# Designing a minibinder against a death-on-curing toxin

A lone tryptophan marks a largely helical, hydrophobic site on the target, a death-on-curing family toxin from a type II toxin-antitoxin system of Vibrionaceae. Every structure and outcome here is computed, and nothing is measured.

Target sequence: MSELLFLDALDIQEIHDAILESEPGLKGMNSDKLEAVAGRVKNIYSYSDEIDTAFSLAAHYAVAIAKGHAFADGNKRTAFVSLVTVLDINGFPVPEKISETIMNSDSWADIMVKVAEGTINAKLLTSTVALTYMVGAFGVGIAGIAQIMSNK

Starting binder: SMTKLEFIRKGMLNIVDEHAKGMNDEEVAGIKEALKPIYKFALQVIDFSEEEKKELKDILQEAKDAAEEKAKE

Folding the sequences together gives this model.
């Protein structure tokens, strides 16, 4: 497996700011908390076995961002978009049509609420995201499956 | 070769098997909530027959029931 690609605090900030340009919400950021969010994911990777795939990495970013309170608004939306971004940069692209379908889904908004509350943890979220991704592969057919299963 | 419904059924039951053992009611509710978006997404991206949609709904309920049972182990 190739080396996993991480988001730093600036990457997460850019995702959040793009969301707030096109969607409602109060602006505001705590830079110490944002650095802590990015640092927490790297520490989990460095000092535990919890992150070993693109899916576990993406799930841990979503949990850290949703619970980290770095932004006045948009923490859950930023967590979700960061999850998709981590999958994409690590060889698991999410086609725009699929991404838009998921972002407009009340089900994934409900998931992110449960993540922020701690009811869905990173381990469960990893499994949920992985199965959701494979279901999307069936939706695009055999050619899409081959493209999705192709790493880097 | 496995059908799309069989793949989803096995995947949901595997999530239950991995996560539900020994869980309290709140944690089991979290597992059930994690299964819902998979079901809804499948309906959006896979062109199921009306019979298959009924079967997928039954699969979701089977997985929820399995989570309750697994938690008691």
């Amino acid at each position: 497996m190739s080396e996993l690609l991480f988001l730093d605090a600036l990457d997460i900030q850019e995702i959040h700011d793009a969301i707030l340009e096109s969607e409602p919400g109060l602006k505001g950021m705590n830079s110490d908390k944002l650095e802590a969010v990015a640092g927490r994911v790297k520490n989990i990777y460095s000092y535990s076995d919890e992150i070993d795939t693109a899916f576990s990495l993406a799930a841990h970013y979503a949990v850290a961002i949703a619970k980290g309170h770095a932004f006045a608004d948009g923490n859950k939306r930023t967590a979700f978009v960061s999850l998709v971004t981590v999958l994409d940069i690590n060889g698991f692209p999410v086609p725009e049509k699929i991404s838009e379908t998921i972002m407009n889904s009340d089900s994934w908004a409900d998931i992110m609420v449960k993540v922020a509350e701690g009811t869905i943890n990173a381990k469960l979220l990893t499994s949920t995201v992985a199965l959701t991704y494979m279901v999307g592969a069936f939706g695009v057919g055999i050619a899409g499956i081959a493209q999705i299963m192709s790493n880097k | 070769s496995m059908t799309k419904l069989e793949f989803i059924r096995k995947g949901m039951l595997n999530i239950v098997d991995e996560h539900a053992k020994g869980m309290n009611d709140e944690e089991v509710a979290g597992i059930k909530e994690a299964l819902k978006p998979i079901y809804k997404f499948a309906l959006q991206v896979i062109d199921f027959s009306e019979e298959e949609k009924k079967e997928l709904k039954d699969i979701l309920q089977e997985a929820k029931d399995a989570a309750e049972e697994k938690a008691k182990e």

Each mutant is made from the best design so far, the baseline, and compared with it. Changes are always in the binder and carry forward only where stated.

## I31→V

What does shortening this helix 2 side chain do?

Result: The calculation is indifferent to I31→V. Isoleucine rests against target L124, whereas valine only grazes it, suggesting that close packing here is dispensable.

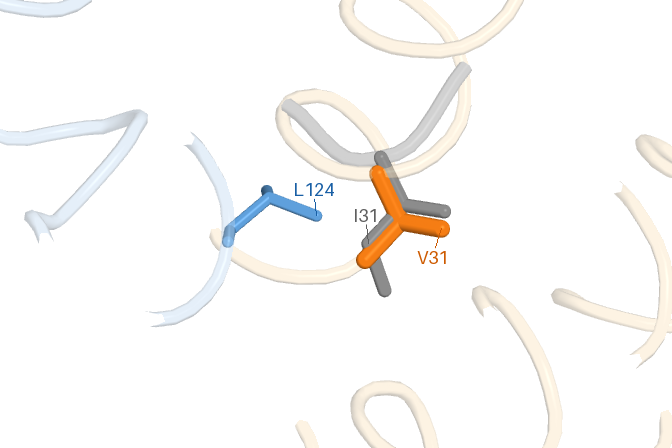
I31→V beside target L124, with the old side chain gray, the new one orange and target residues blue. Only one of the repeated predictions is pictured each time, with dashes for its possible hydrogen bonds; the discussion ignores those that don't recur across predictions.

## P37→A

How does alanine compare with proline inside helix 2?

Result: P37→A is favored by the calculation and becomes the baseline. Proline touches target S107, W108 and I111, while alanine keeps only I111. Elsewhere, binder I46 gains target F138, binder A34 loses target L124, and binder E33 meets the like-charged target D110. These contacts do not explain the gain, but alanine may steady the helix by supplying the backbone hydrogen bond that proline cannot donate.

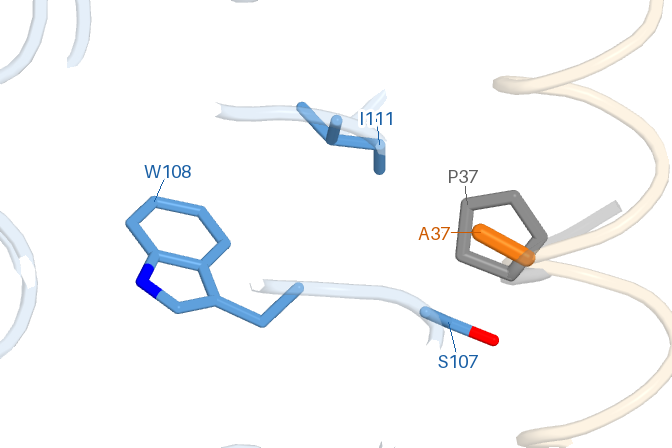
P37→A with target S107, W108 and I111.

## F7→V

Does helix 1 need this aromatic ring?

Result: F7→V comes out about level. Phenylalanine spans target L131, M134 and F138, while valine reaches only F138, so the extra coverage seems to add little.

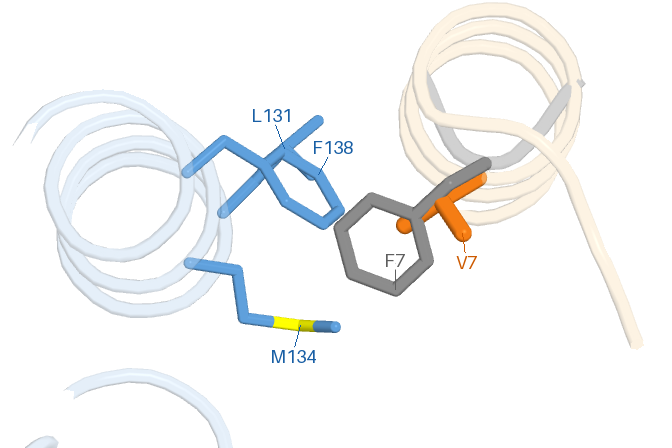
F7→V with target L131, M134 and F138.

## M12→A/I15→K/E27→M

What if helix 1 takes alanine and lysine, and helix 2 methionine?

Result: The calculation strongly disfavors M12→A/I15→K/E27→M. Binder I15 lies against target S127 and L131. Lysine leaves L131 and hydrogen bonds to target S127, T128 and the L124 backbone. Binder positions 12 and 27 remain marginal. Partly burying a charge may cost more than those bonds repay, though lysine is not tested alone.

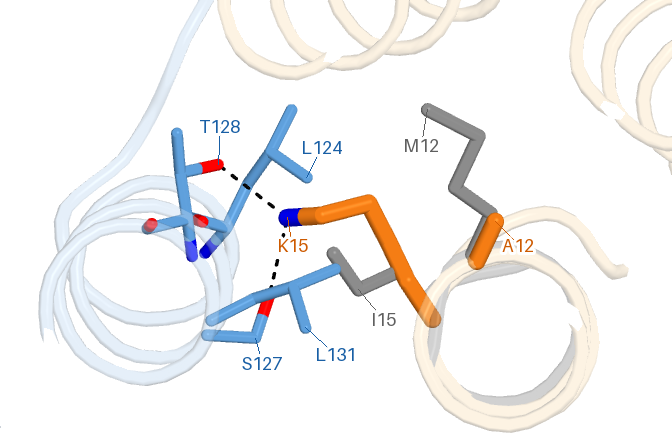
M12→A/I15→K with target L124, S127, T128 and L131.

## A34→M

How does a long hydrophobic side chain fare midway along helix 2?

Result: A34→M is disfavored. Alanine touches target T128, and methionine adds I111, I120 and L124. More contact is not always better: the bulk may keep the helix from seating comfortably.

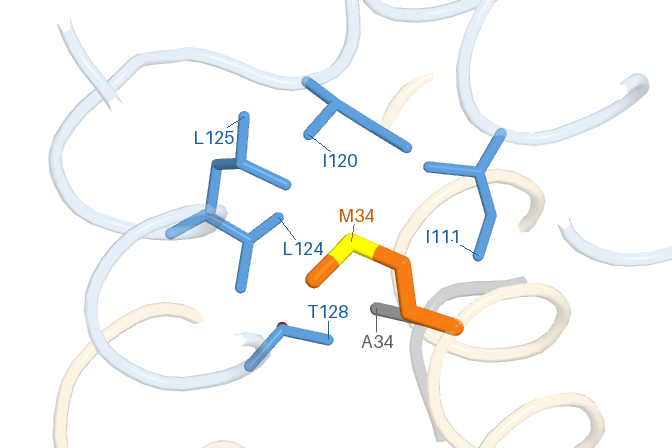
A34→M among target I111, I120, L124 and T128.

## A42→I

And a branched side chain later in that helix?

Result: The calculation disfavors A42→I. Isoleucine presses on target V135, which alanine only skims, but binder I8 and V45 both lose V135, and V45 also loses target G139. The newcomer appears to displace its neighbors.

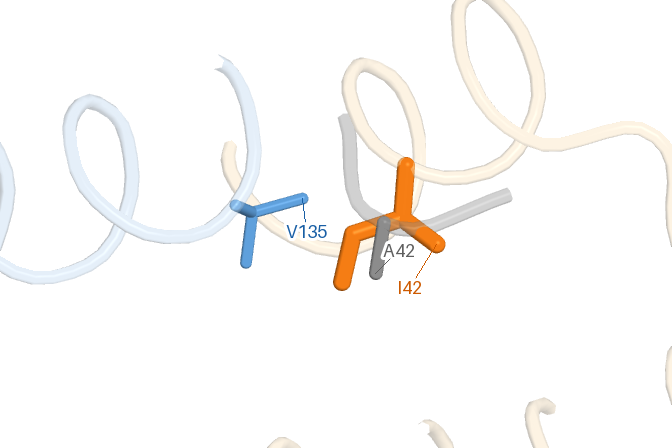
A42→I beside target V135.

## I31→W/A34→H/I38→Y

What happens with aromatic rings on successive turns of helix 2?

Result: I31→W/A34→H/I38→Y is heavily disfavored. The original residues cover target L124, T128 and L131. The mutant cannot be placed reliably on the target, so its contacts are unknown and crowding is only a guess.

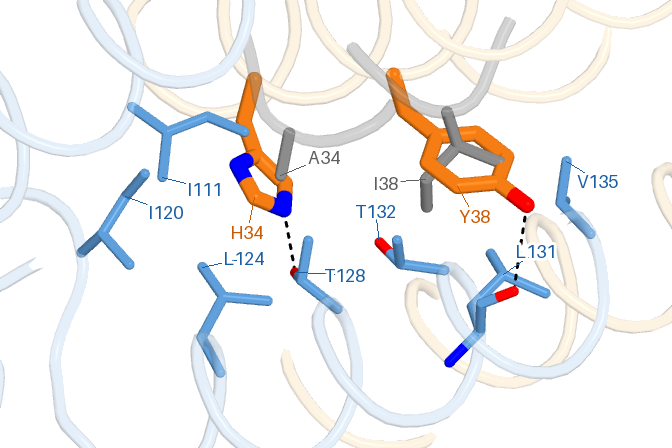
A34→H/I38→Y near target I111, L124, T128 and L131.

## I15→V/G30→V/F41→W

What comes of trimming helix 1 while enlarging helix 2 residues?

Result: I15→V/G30→V/F41→W is disfavored by the calculation. Binder V15 loosens contact with target S127 and L131, while binder V30 settles against target T119 and I120. Tryptophan keeps phenylalanine's partners and adds a hydrogen bond to the target T132 backbone. Lost packing, including binder F7 on L131, may outweigh these additions, but no change is isolated.

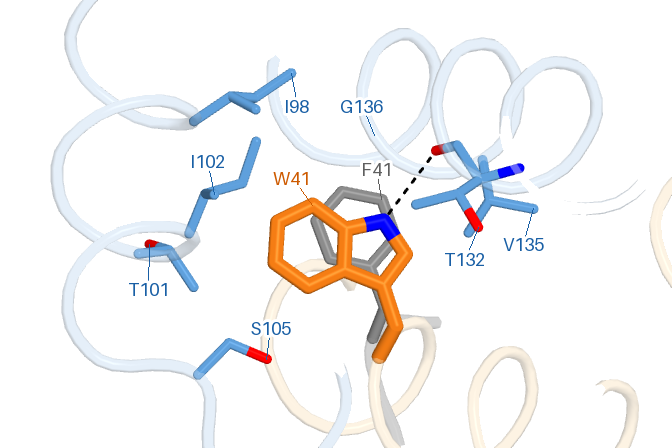
F41→W among target I98, T101, I102, T132, V135 and G136.

## I8→F

Does a ring suit this early helix 1 position?

Result: I8→F is neither favored nor disfavored. Phenylalanine gives up isoleucine's contact with target V135, while binder M12 gains target L131, perhaps in compensation.

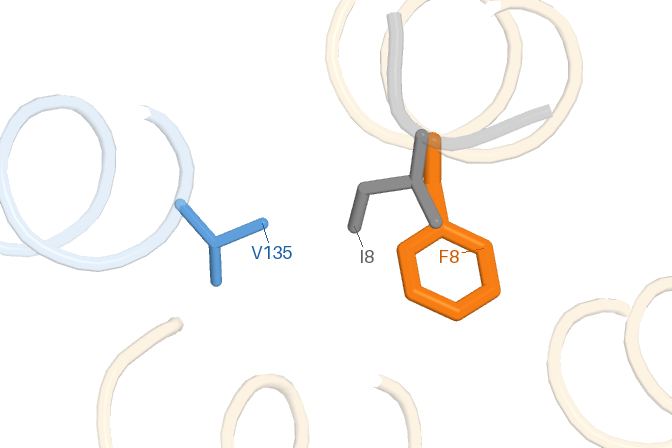
I8→F near target V135.

## E27→K/A37→E/I46→T

What follows from altering charges on helix 2 and making the next loop more polar?

Result: E27→K/A37→E/I46→T roughly ties the baseline. Lysine hydrogen bonds to the target G118 backbone, glutamate reaches beyond target I111 to S107 and W108, and threonine loses target F138. Gains and losses may cancel.

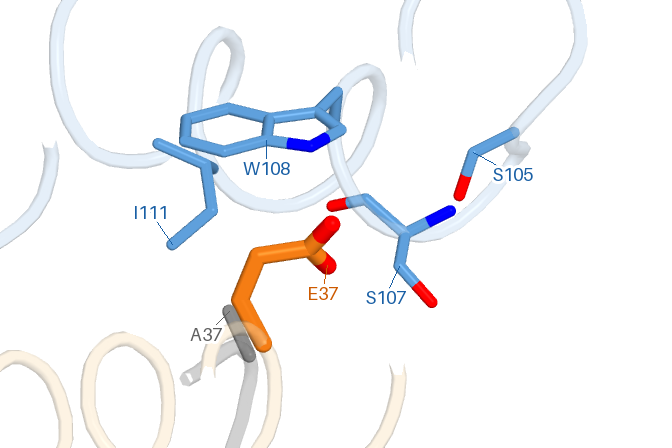
A37→E with target S105, S107, W108 and I111.

## I31→L

Does the branch point matter in this helix 2 side chain?

Result: The calculation shows no real preference over I31→L. Both isomers offer similar hydrophobic bulk to target L124.

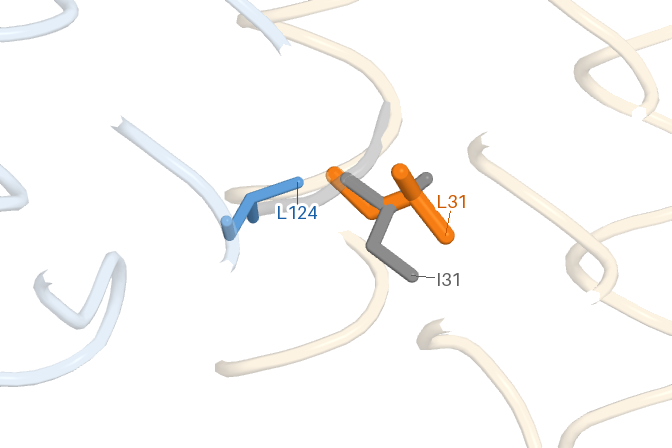
I31→L beside target L124.

## E18→I

What if this helix 1 acid turns hydrophobic?

Result: E18→I makes little difference. Glutamate's hydrogen bond to target S127 disappears, and isoleucine finds no lasting partner.

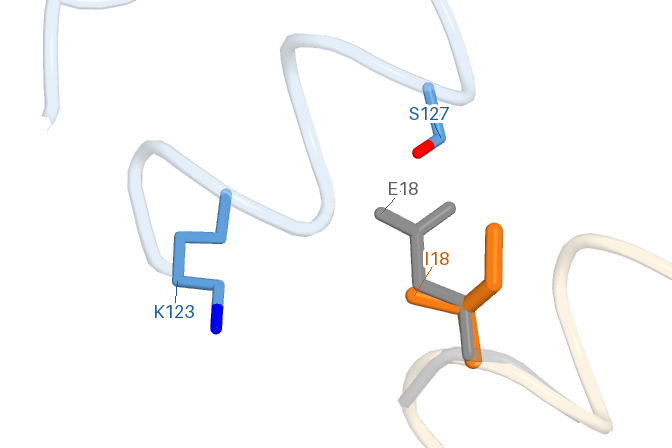
E18→I near target K123 and S127.

## K4→I/E27→M/I38→T

How does the binder respond to losing two charges and gaining a hydroxyl on helix 2?

Result: K4→I/E27→M/I38→T is about even with the baseline. Binder I4 keeps target F138, methionine moves onto target T119, and threonine retains target L131 but loses T128. A smaller residue at 38 seems tolerable in this company.

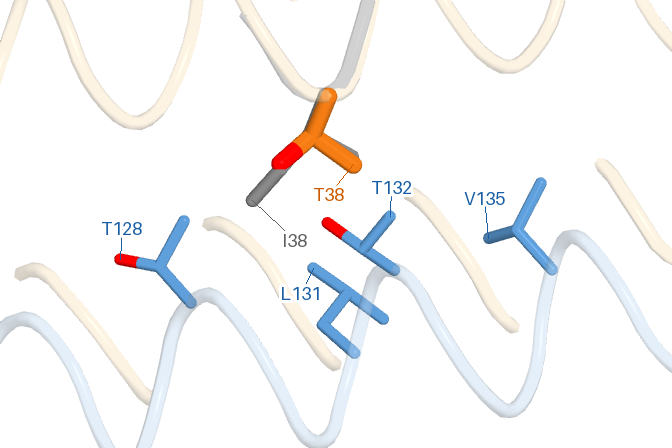
I38→T with target T128, L131, T132 and V135.

## E18→S

How does a short polar residue compare with the helix 1 glutamate?

Result: E18→S is essentially neutral. Serine also drops the bond to target S127, again suggesting that it contributes little, perhaps because water can substitute.

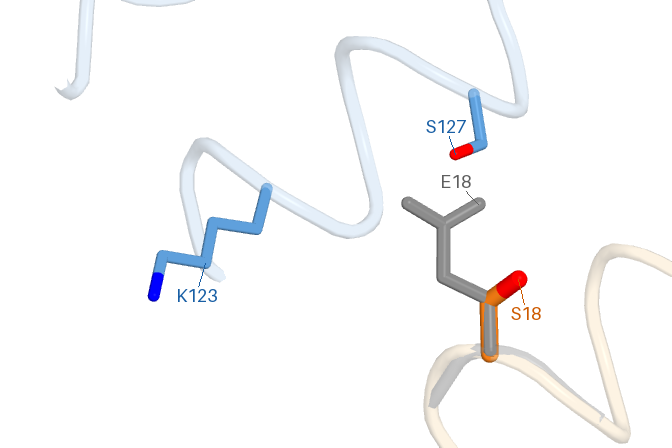
E18→S near target K123 and S127.

## K4→S/E26→D/A42→L

What about a shorter polar residue early in each helix, with leucine late in helix 2?

Result: K4→S/E26→D/A42→L is strongly disfavored. Binder position 4 shifts from target F138 to I142, and position 26 stays peripheral. Leucine takes up target V135, which binder F41 loses, while binder F7 trades target L131 and F138 for V135. This echoes the apparent crowding from A42→I, although the other changes may contribute.

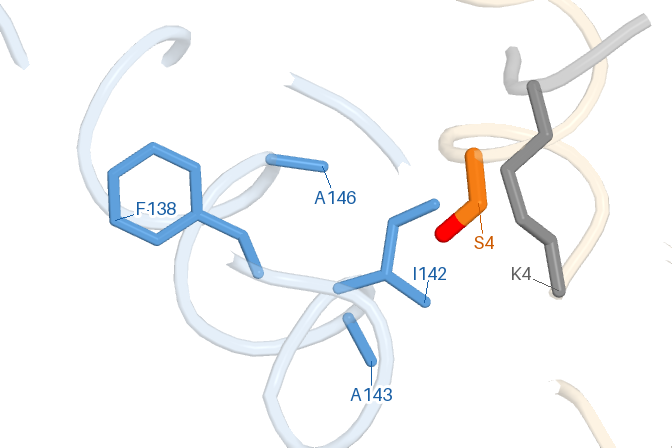
K4→S with target F138, I142, A143 and A146.

## E27→A

Does this charge near the start of helix 2 matter?

Result: E27→A leaves the prediction about where it is. Both residues merely brush target T119, which binder E26 now contacts.

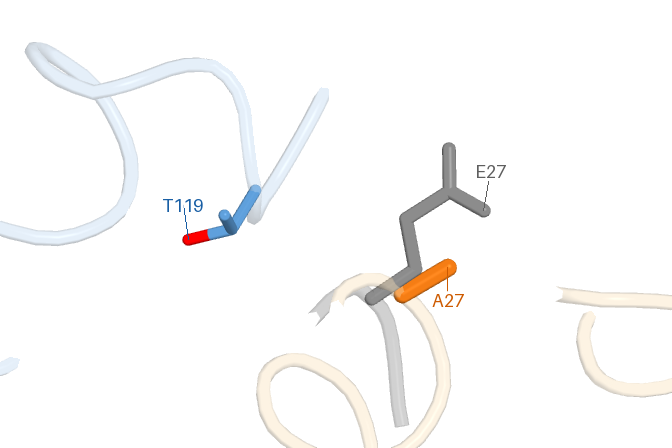
E27→A near target T119.

## K4→P/H19→N/G30→A

What if both ends of helix 1 change and helix 2 gains a methyl group?

Result: The calculation rates K4→P/H19→N/G30→A much like the baseline. Histidine touches target K123, L124 and S127 and hydrogen bonds to S127, whereas asparagine concentrates on L124, bonding to its backbone. Proline keeps target F138, and alanine meets target I120.

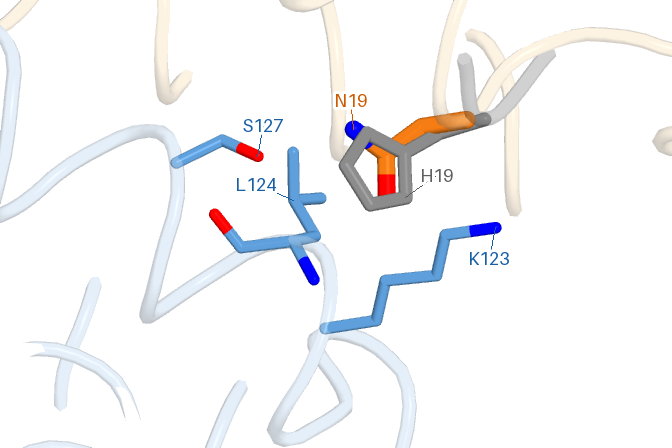
H19→N with target K123, L124 and S127.

## H19→N/E33→L/K40→E

How does that asparagine fare alongside a leucine and a charge reversal in helix 2?

Result: The calculation favors H19→N/E33→L/K40→E, which becomes the baseline. Leucine removes a negative charge beside target D110, keeps contact with D110 and K114, and adds S107 and I111. Binder E40 hydrogen bonds to S107, which lysine hardly reaches, and binder N19 bonds to target S127 and the L124 backbone. Relieved repulsion is a plausible reason, but no single change can take the credit.

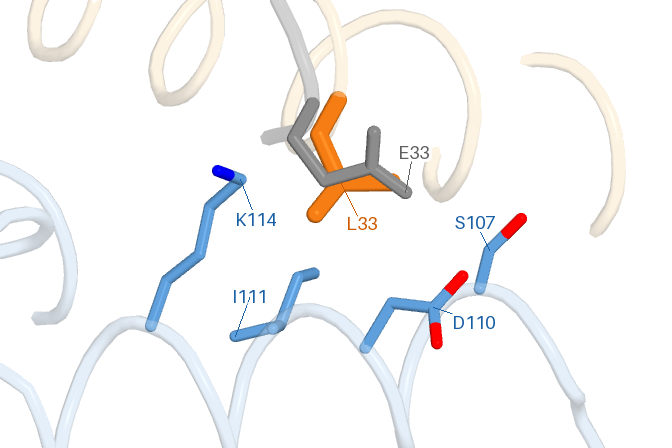
E33→L with target S107, D110, I111 and K114.

## What this target wants

The best design carries H19→N/E33→L/P37→A/K40→E. The calculation strongly favors it over the start, and its interface is confidently predicted.

Final binder: SMTKLEFIRKGMLNIVDENAKGMNDEEVAGIKLALKAIYEFALQVIDFSEEEKKELKDILQEAKDAAEEKAKE

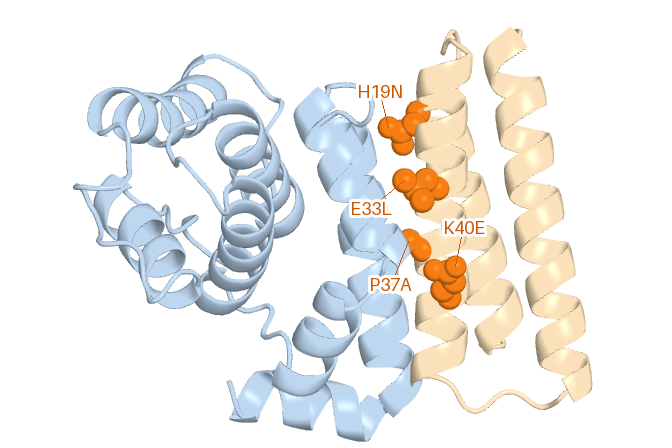
The final complex, with the target pale blue, the binder pale orange and side chains that differ from the start as orange spheres.

The predictions favor a hydrophobic face on two helices. Binder F41 nests among target I98, I102, T132 and V135, while binder F7, I15 and I38 surround target L131. Positions 7 and 31 accept valine, and positions 18 and 27 are permissive.

Near target S107, D110 and I111, the predictions prefer helix-friendly alanine to proline at binder position 37. They also favor, as a set, uncharged L33 with hydrogen-bonding E40 and the more distant N19.

Binder positions 34 and 42 fare best small. The predictions argue against bulk there and, on evidence from combined changes only, against charging or shortening I15 or lining positions 31, 34 and 38 with rings.